Biochemist: The target is an SCP2 domain-containing protein from bacterium ADurb.Bin236, with this sequence: MPVFKDTEDMYATLVPFFNKLKDHPDIGPKIMASGLVIQFRYTDPDAVITIDCPKEVIIQGEIEGEPTVTMSMKSLTAHKFWLGKVSLMVAITKRDIVAKGPIPAIMKLLPIIKNSYAMYEEYLKEIGKADKITDWN

The starting design is a 73-residue minibinder: SEREEERREAERNLARWKREFREYKAEILEQLRRRARSGGRDRRYDEMAEEAFEAFREMEEELAAADRDLARQ

Structure prediction before any mutation:
């Protein structure tokens, strides 16, 4: 069974997770204070999710403006990334993740992302996807 | 070969990130020096410095992981 069945499954899984990060009392304010417009572009299946920090919203789908940072990867890579199984810089150097944006923006994300891994694993358990924590064959 | 070209691209990519990080780190350290000279080392200075050094450490760890991964090729 694939981790994500289709684009709708990606949105149904990841958009609520991104909103959980946004609403977290410690992590959320730090993300929003970055002032970034962070776009994740996924493939296989396709999905586009944007964290608009100035507006404090999670946007599903394409946006009108230009993001500050774009992170492109396969959906399986995204799953492994949020589980903390993928080193960001290793993935970027191998082009498993294509990151576009200024270094200061990406540097602001690193400590925030690292603190979010436990949230993703716990979230998967809450939504009945605990089997996807280790089984993604 | 395609594998050799992929390795060279990875090396160039990592080198670019190291250079940009070094430049950013130098900029932030200079900002901290200016604040120390003008406002002293108060609580806000300590908070700024702590946040900066945590971010430096995290990025340095990520760059080191990428170095180790590339060396295994």
């Amino acid at each position: 069974m694939p981790v994500f069945k289709d684009t709708e499954d990606m949105y149904a899984t990841l958009v609520p997770f991104f909103n959980k990060l946004k609403d977290h009392p410690d992590i959320g304010p730090k993300i929003m204070a970055s002032g970034l417009v962070i776009q994740f572009r996924y493939t296989d299946p396709d999905a586009v999710i944007t964290i608009d920090c100035p507006k404090e919203v999670i946007i599903q789908g394409e946006i009108e403006g230009e993001p500050t940072v774009t992170m492109s990867m396969k959906s399986l890579t995204a799953h492994k990334f949020w589980l903390g199984k993928v080193s960001l810089m290793v993935a970027i150097t191998k082009r498993d993740i294509v990151a576009k944006g200024p270094i200061p923006a990406i540097m602001k994300l690193l400590p925030i992302i690292k603190n979010s891994y436990a949230m993703y694993e716990e979230y998967l358990k809450e939504i009945g996807k605990a089997d996807k924590i280790t089984d993604w064959n | 070969s395609e594998r050799e070209e992929e390795r060279r691209e990875a090396e160039r990519n990592l080198a670019r990130w190291k250079r940009e990080f070094r430049e950013y780190k130098a900029e932030i350290l200079e900002q901290l020096r200016r604040r120390a000279r003008s406002g002293g080392r108060d609580r806000r200075y300590d908070e700024m410095a702590e946040e900066a050094f945590e971010a430096f450490r995290e990025m340095e760890e990520e760059l080191a992981a990428a170095d180790r991964d590339l060396a295994r090729q």

How does it sit?

Structural biologist: Two helices lie across a mostly helical site. The binder's Trp17, Phe21, Tyr24 and Met59 cover a hydrophobic patch that includes the target's Met89, Ile92, Ile103 and Met107. The binder's Glu62 makes hydrogen bonds alongside, while its other acidic residues pair with the target's Lys94, Arg95 and Lys114. All structures and binding outcomes here are computed, not measured.

Biochemist: In the model, does L63I tighten or loosen the complex?

Structural biologist: Neither; the modelled binding is about the same. Leu63, on helix 2, rests against the target's Met89, whereas isoleucine only grazes it, so close contact here seems dispensable. The starting design remains our template.

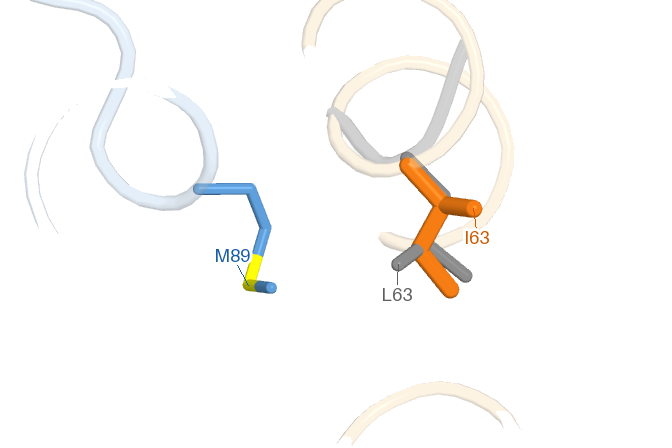
L63I beside the target's Met89, with the old side chain gray, the new one orange and target residues blue. Here and below, any dashes link polar atoms that lie close in one sampled model; only those that persist from model to model count as bonds in the text.

Biochemist: Is E9Q with E58S worth making?

Structural biologist: Not for binding; little change is expected, so the template stays. Glu9 on helix 1 loses its salt bridge to the target's Arg95, and Glu58 on helix 2 loses its own to Lys114. Both replacements merely brush the target. These charge pairs may contribute little, as is common where water competes.

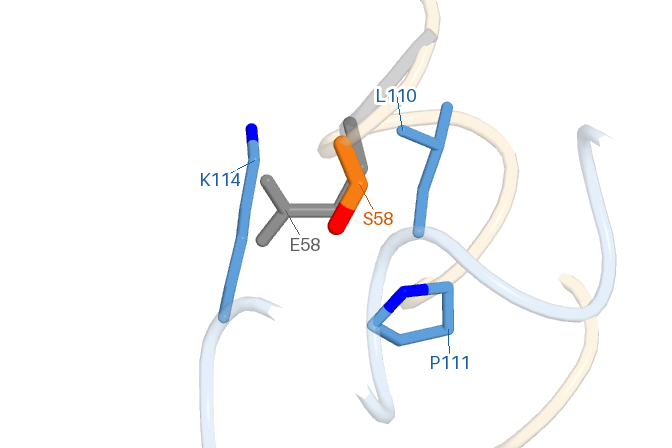
E58S with the target's Leu110, Pro111 and Lys114.

Biochemist: What are M59I and E62Y together likely to do?

Structural biologist: Likely diminish binding greatly. Met59 lies against the target's Met89, Met107 and Leu110, while Glu62 hydrogen-bonds to Ser87 and the backbone of Leu88 and Met89. The mutant cannot be placed reliably, and this step cannot separate the two mutations.

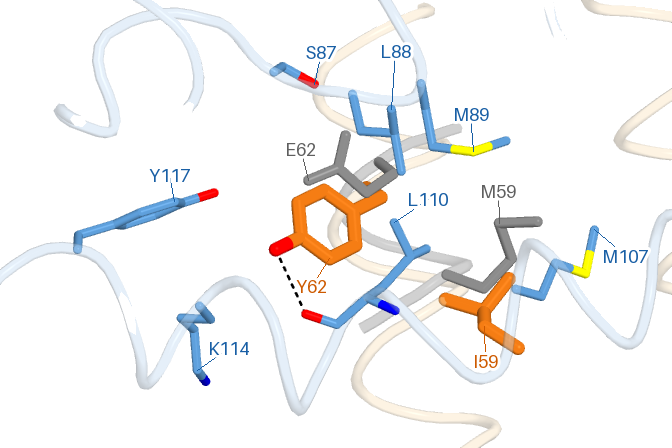
E62Y and M59I with target residues including Ser87, Leu88, Met89, Met107 and Leu110.

Biochemist: What's the effect of E62M alone?

Structural biologist: Negative, and strongly so in the prediction, with no dependable bound structure. Methionine has comparable reach but cannot reproduce a carboxylate's hydrogen bonds. I infer that Glu62 anchors helix 2 through the target's Ser87 and the neighboring backbone.

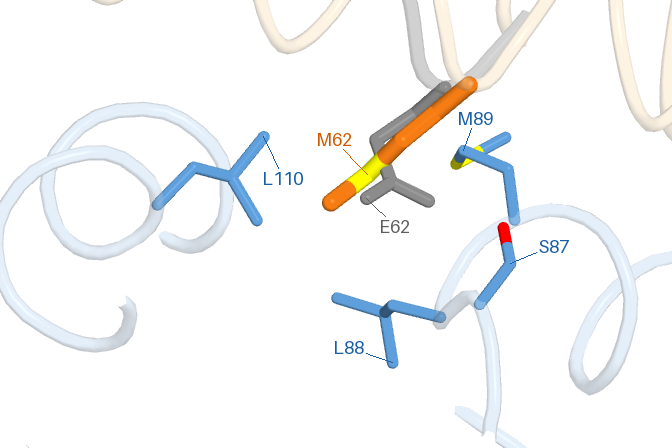
E62M with the target's Ser87, Leu88, Met89 and Leu110.

Biochemist: Does L14V with E62A tighten or loosen the modelled complex?

Structural biologist: It loosens it severely, leaving the binder's placement uncertain. Leu14 on helix 1 only skims the target's Thr93. Alanine at 62 again removes the hydrogen-bonding group, which could be enough to explain the loss, though valine may contribute.

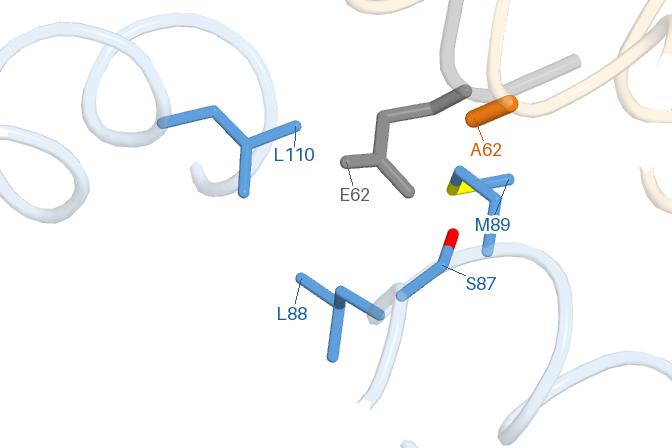
E62A with the target's Ser87, Leu88, Met89 and Leu110.

Biochemist: I'm thinking about E20Q with E58L. Worth it?

Structural biologist: Probably, yes. A gain in binding is predicted, and this becomes the template. Gln20 on helix 1 keeps glutamate's contact with the target's Ile103. Leu58 gives up the salt bridge but lies along the target's Leu110, Pro111 and Lys114. Covering that largely nonpolar surface, which serine scarcely reached, may help, though neither mutation is isolated.

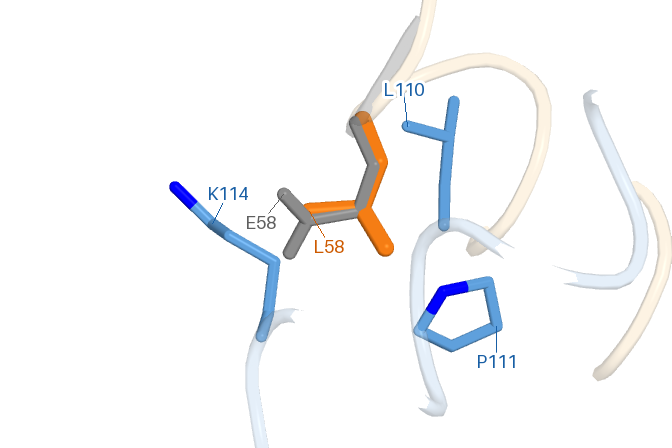
E58L with the target's Leu110, Pro111 and Lys114.

Biochemist: What's A66M likely to do to binding?

Structural biologist: Likely diminish it sharply. Ala66 on helix 2 sits against the target's Met89 and Val90, and with methionine no convincing arrangement emerges. There is probably too little room for a larger side chain.

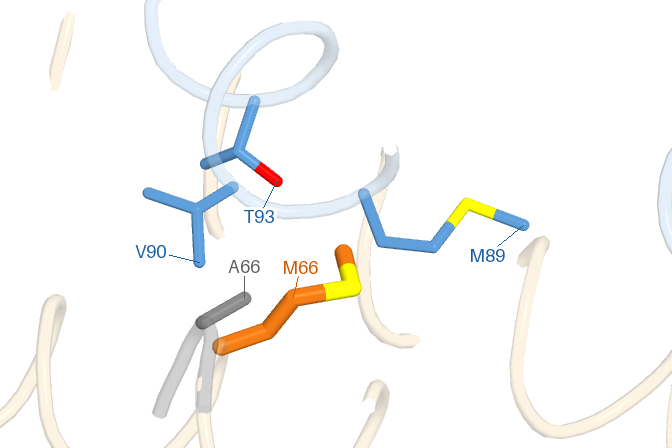
A66M with the target's Met89, Val90 and Thr93.

Biochemist: And the effect of F21H with A55G?

Structural biologist: Negative, by prediction. His21 on helix 1 still meets the target's Met107, while position 55 on helix 2 shifts from grazing Met107 to grazing Pro111. Histidine is a more polar partner for methionine, and glycine tends to destabilize helices, so either could be responsible.

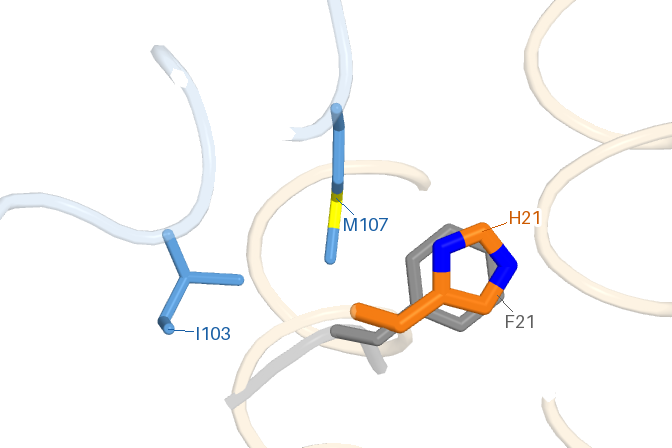
F21H with the target's Ile103 and Met107.

Biochemist: In the model, do W17E and M59L tighten or loosen the complex?

Structural biologist: They loosen it greatly, and no trustworthy placement remains. Trp17 on helix 1 spans the target's Met89, Ile92, Ile103 and Ile106, where glutamate would put a charge among hydrocarbons. Leu59 is the milder change, but its branching might also disturb methionine's fit against the same patch.

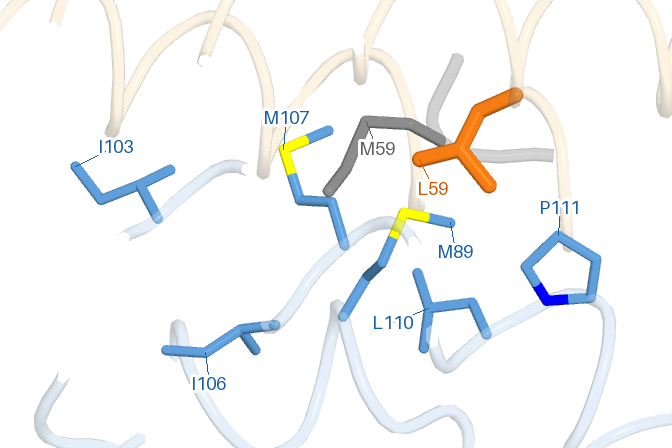
M59L with target residues including Met89, Ile103, Met107 and Leu110.

Biochemist: Would F21M with E61K be worth it?

Structural biologist: Probably not; binding is predicted to fall a long way. Met21 touches the target's Pro104 as well as Met107, while Lys61 on helix 2 loses glutamate's faint contact with Lys114. Despite some new contacts elsewhere, the binder's Asn13, Trp17 and Gln20 lose theirs with the target's Ile92 backbone, Ile106 and Ile103, respectively. Losing the ring may unsettle helix 1, or the two lysines may repel.

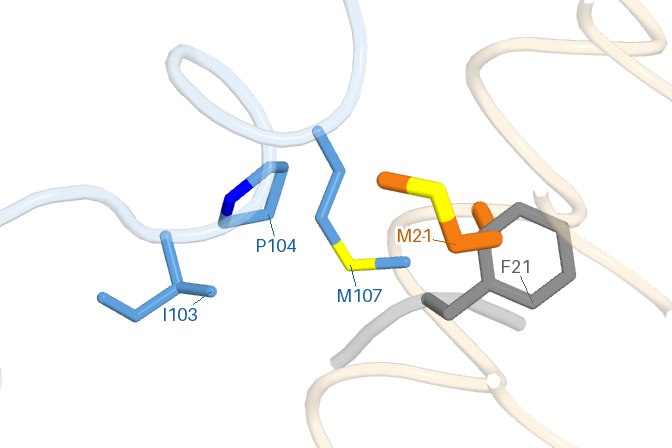
F21M with the target's Ile103, Pro104 and Met107.

Biochemist: What are W17Y and D69F likely to do?

Structural biologist: Likely enhance binding, and the pair enters the template. Tyr17 keeps an aromatic ring against the target's Met89, Ile92 and Ile103, though it misses Ile106. Phe69 on helix 2 gives up a salt bridge to the target's Lys94 and lies over Val90, Thr93 and Lys94. The binder's Glu54 and Ala55 also reach the target's Pro111, while a few other contacts lapse. Broader nonpolar coverage is a plausible cause, but the credit belongs to the pair.

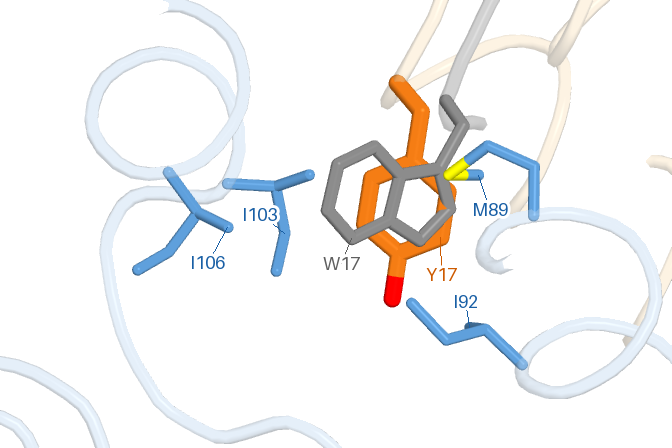
W17Y with the target's Met89, Ile92, Ile103 and Ile106.

Biochemist: What's the effect of Y17V with E62Y?

Structural biologist: Negative, with a large predicted loss and no reliable bound structure. Valine is probably too short to span the patch under Tyr17, and tyrosine at 62 removes the carboxylate that bonds to the target's Ser87 and nearby backbone. Either might suffice.

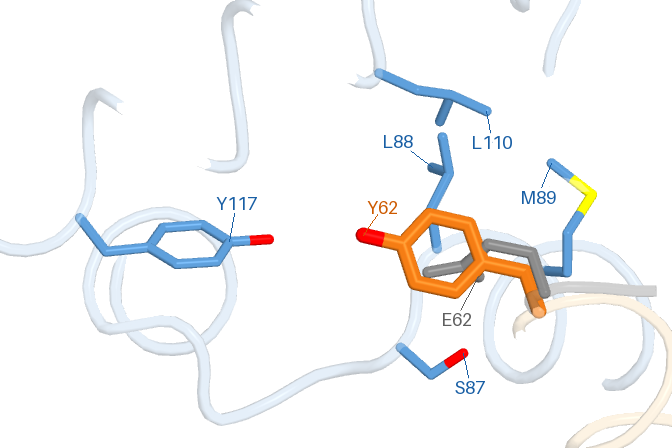
E62Y with target residues including Ser87, Leu88 and Met89.

Biochemist: Does E9D tighten or loosen the modelled complex?

Structural biologist: It loosens it. The shorter Asp9 keeps the salt bridge to the target's Arg95, yet the binder's Met59 loses contact with Met89. The local contacts don't explain this well; aspartate's poorer helix propensity is one possibility.

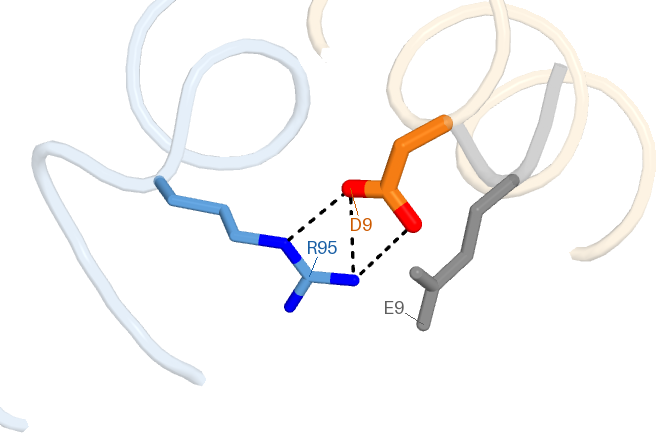
E9D with the target's Arg95.

Biochemist: How about Y24L with A66I? Worth it?

Structural biologist: Probably not; a steep fall in binding is predicted. Leu24 on helix 1 keeps the target's Pro104 and adds Lys108, while Ile66 extends from Met89 to Val90 and Thr93. However, the binder's Tyr17, Glu54 and Leu58 lose Ile92, Pro111 and Leu110, respectively. Bulk at 66 may push the binder out of place, consistent with A66M, though losing Tyr24 could also matter.

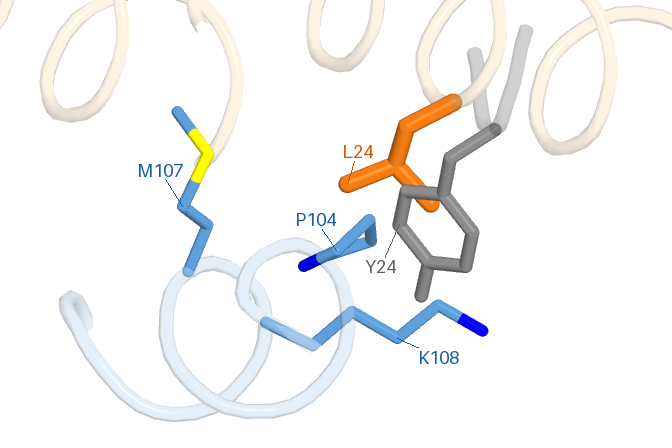
Y24L with the target's Pro104, Met107 and Lys108.

Biochemist: What's N13I likely to do to binding?

Structural biologist: Likely enhance it, so it joins the template. Asn13 on helix 1 has no consistent partner by this step, whereas isoleucine nestles against the target's Ile92 and Arg95. The binder's Glu9 and Ala10 also settle against Arg95 and Thr93. A hydrophobic side chain here seems to extend the interface along the helix.

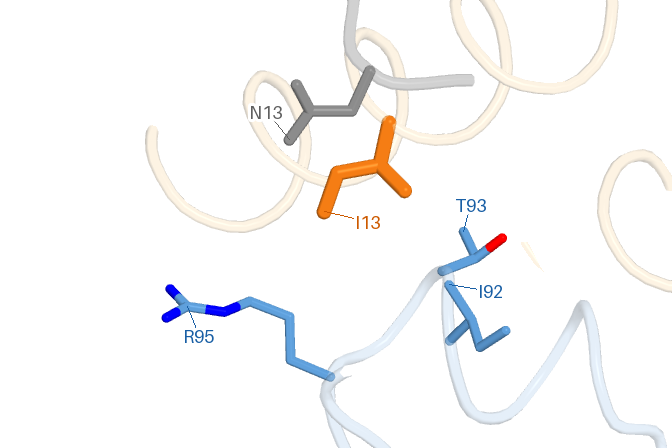
N13I with the target's Ile92, Thr93 and Arg95.

Biochemist: What's the effect of F21Y?

Structural biologist: Positive, according to the model, and it is carried forward. Tyr21 keeps the contact with the target's Met107, and the binder's Tyr24 gains one with Ile103. Unlike histidine or methionine, tyrosine retains the six-membered ring, which may suit this spot. No hydrogen bond to the target explains the hydroxyl's benefit.

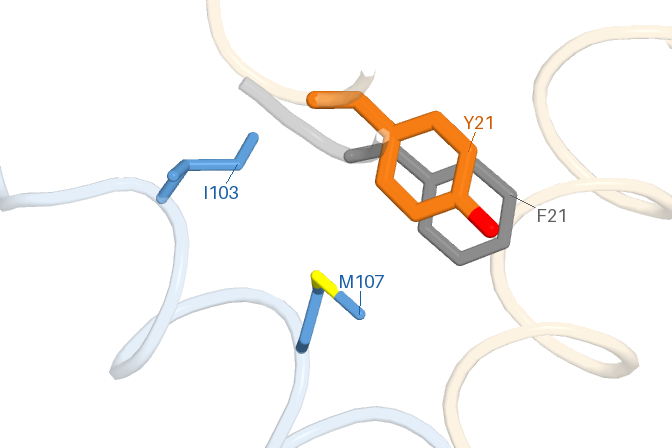
F21Y with the target's Ile103 and Met107.

Biochemist: In the model, does E54N tighten or loosen the complex?

Structural biologist: Neither; predicted binding is essentially unchanged, and the template keeps Glu54. In this background, neither side chain at this helix 2 position makes a lasting contact with the target.

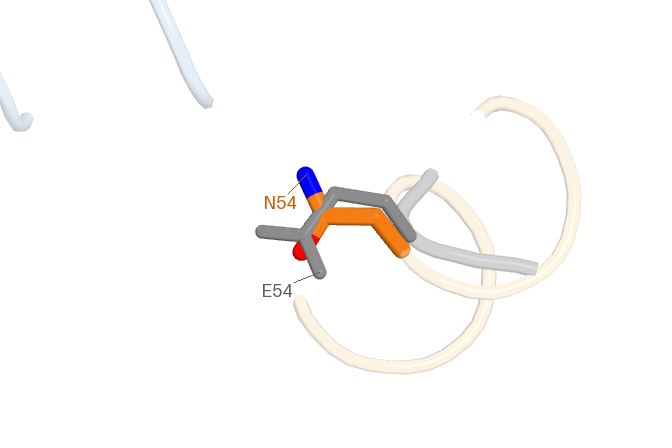
E54N, with no target residue close enough to be drawn.

Biochemist: Which design comes out best overall?

Structural biologist: The one carrying N13I, W17Y, E20Q, F21Y, E58L and D69F. It is predicted to bind far better than the start, with a confidently modelled interface. Its sequence is: SEREEERREAERILARYKRQYREYKAEILEQLRRRARSGGRDRRYDEMAEEAFEAFRLMEEELAAADRFLARQ

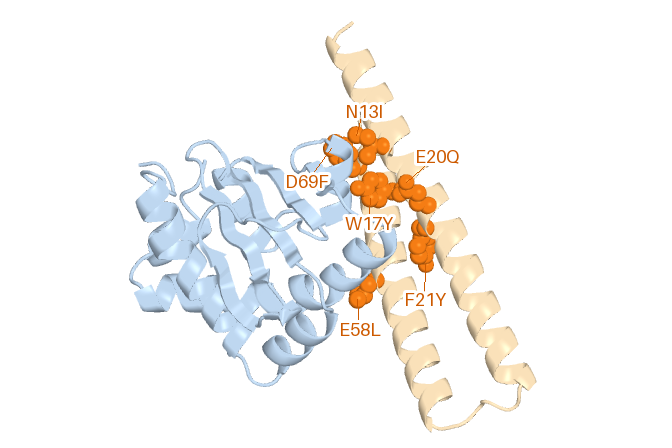
The final complex, with the target pale blue, the binder pale orange and the side chains that differ from the start as orange spheres.

Biochemist: So what does this target want from a binder?

Structural biologist: The predictions favor a broad nonpolar face with one polar anchor. On the binder's helix 1, that means isoleucine at 13 against the target's Ile92 and Arg95, and aromatic rings at 17, 21 and 24 over the patch formed by Met89, Ile92, Ile103, Pro104 and Met107. Tyrosine does best among the residues tried at 21.

On helix 2, they favor keeping Glu62 for its hydrogen bonds to the target's Ser87, Leu88 and Met89, along with a small Ala66 and the central Met59. Leu58 and Phe69 appear to suit the edges better than the original salt bridges, although each arrived with another mutation, and Met59 and Tyr24 were never changed alone.

The predictions argue against replacing Glu62, enlarging Ala66 or shortening Glu9 to aspartate. With less certainty, since those steps were paired, they also disfavor a small or charged residue at 17 and histidine or methionine at 21.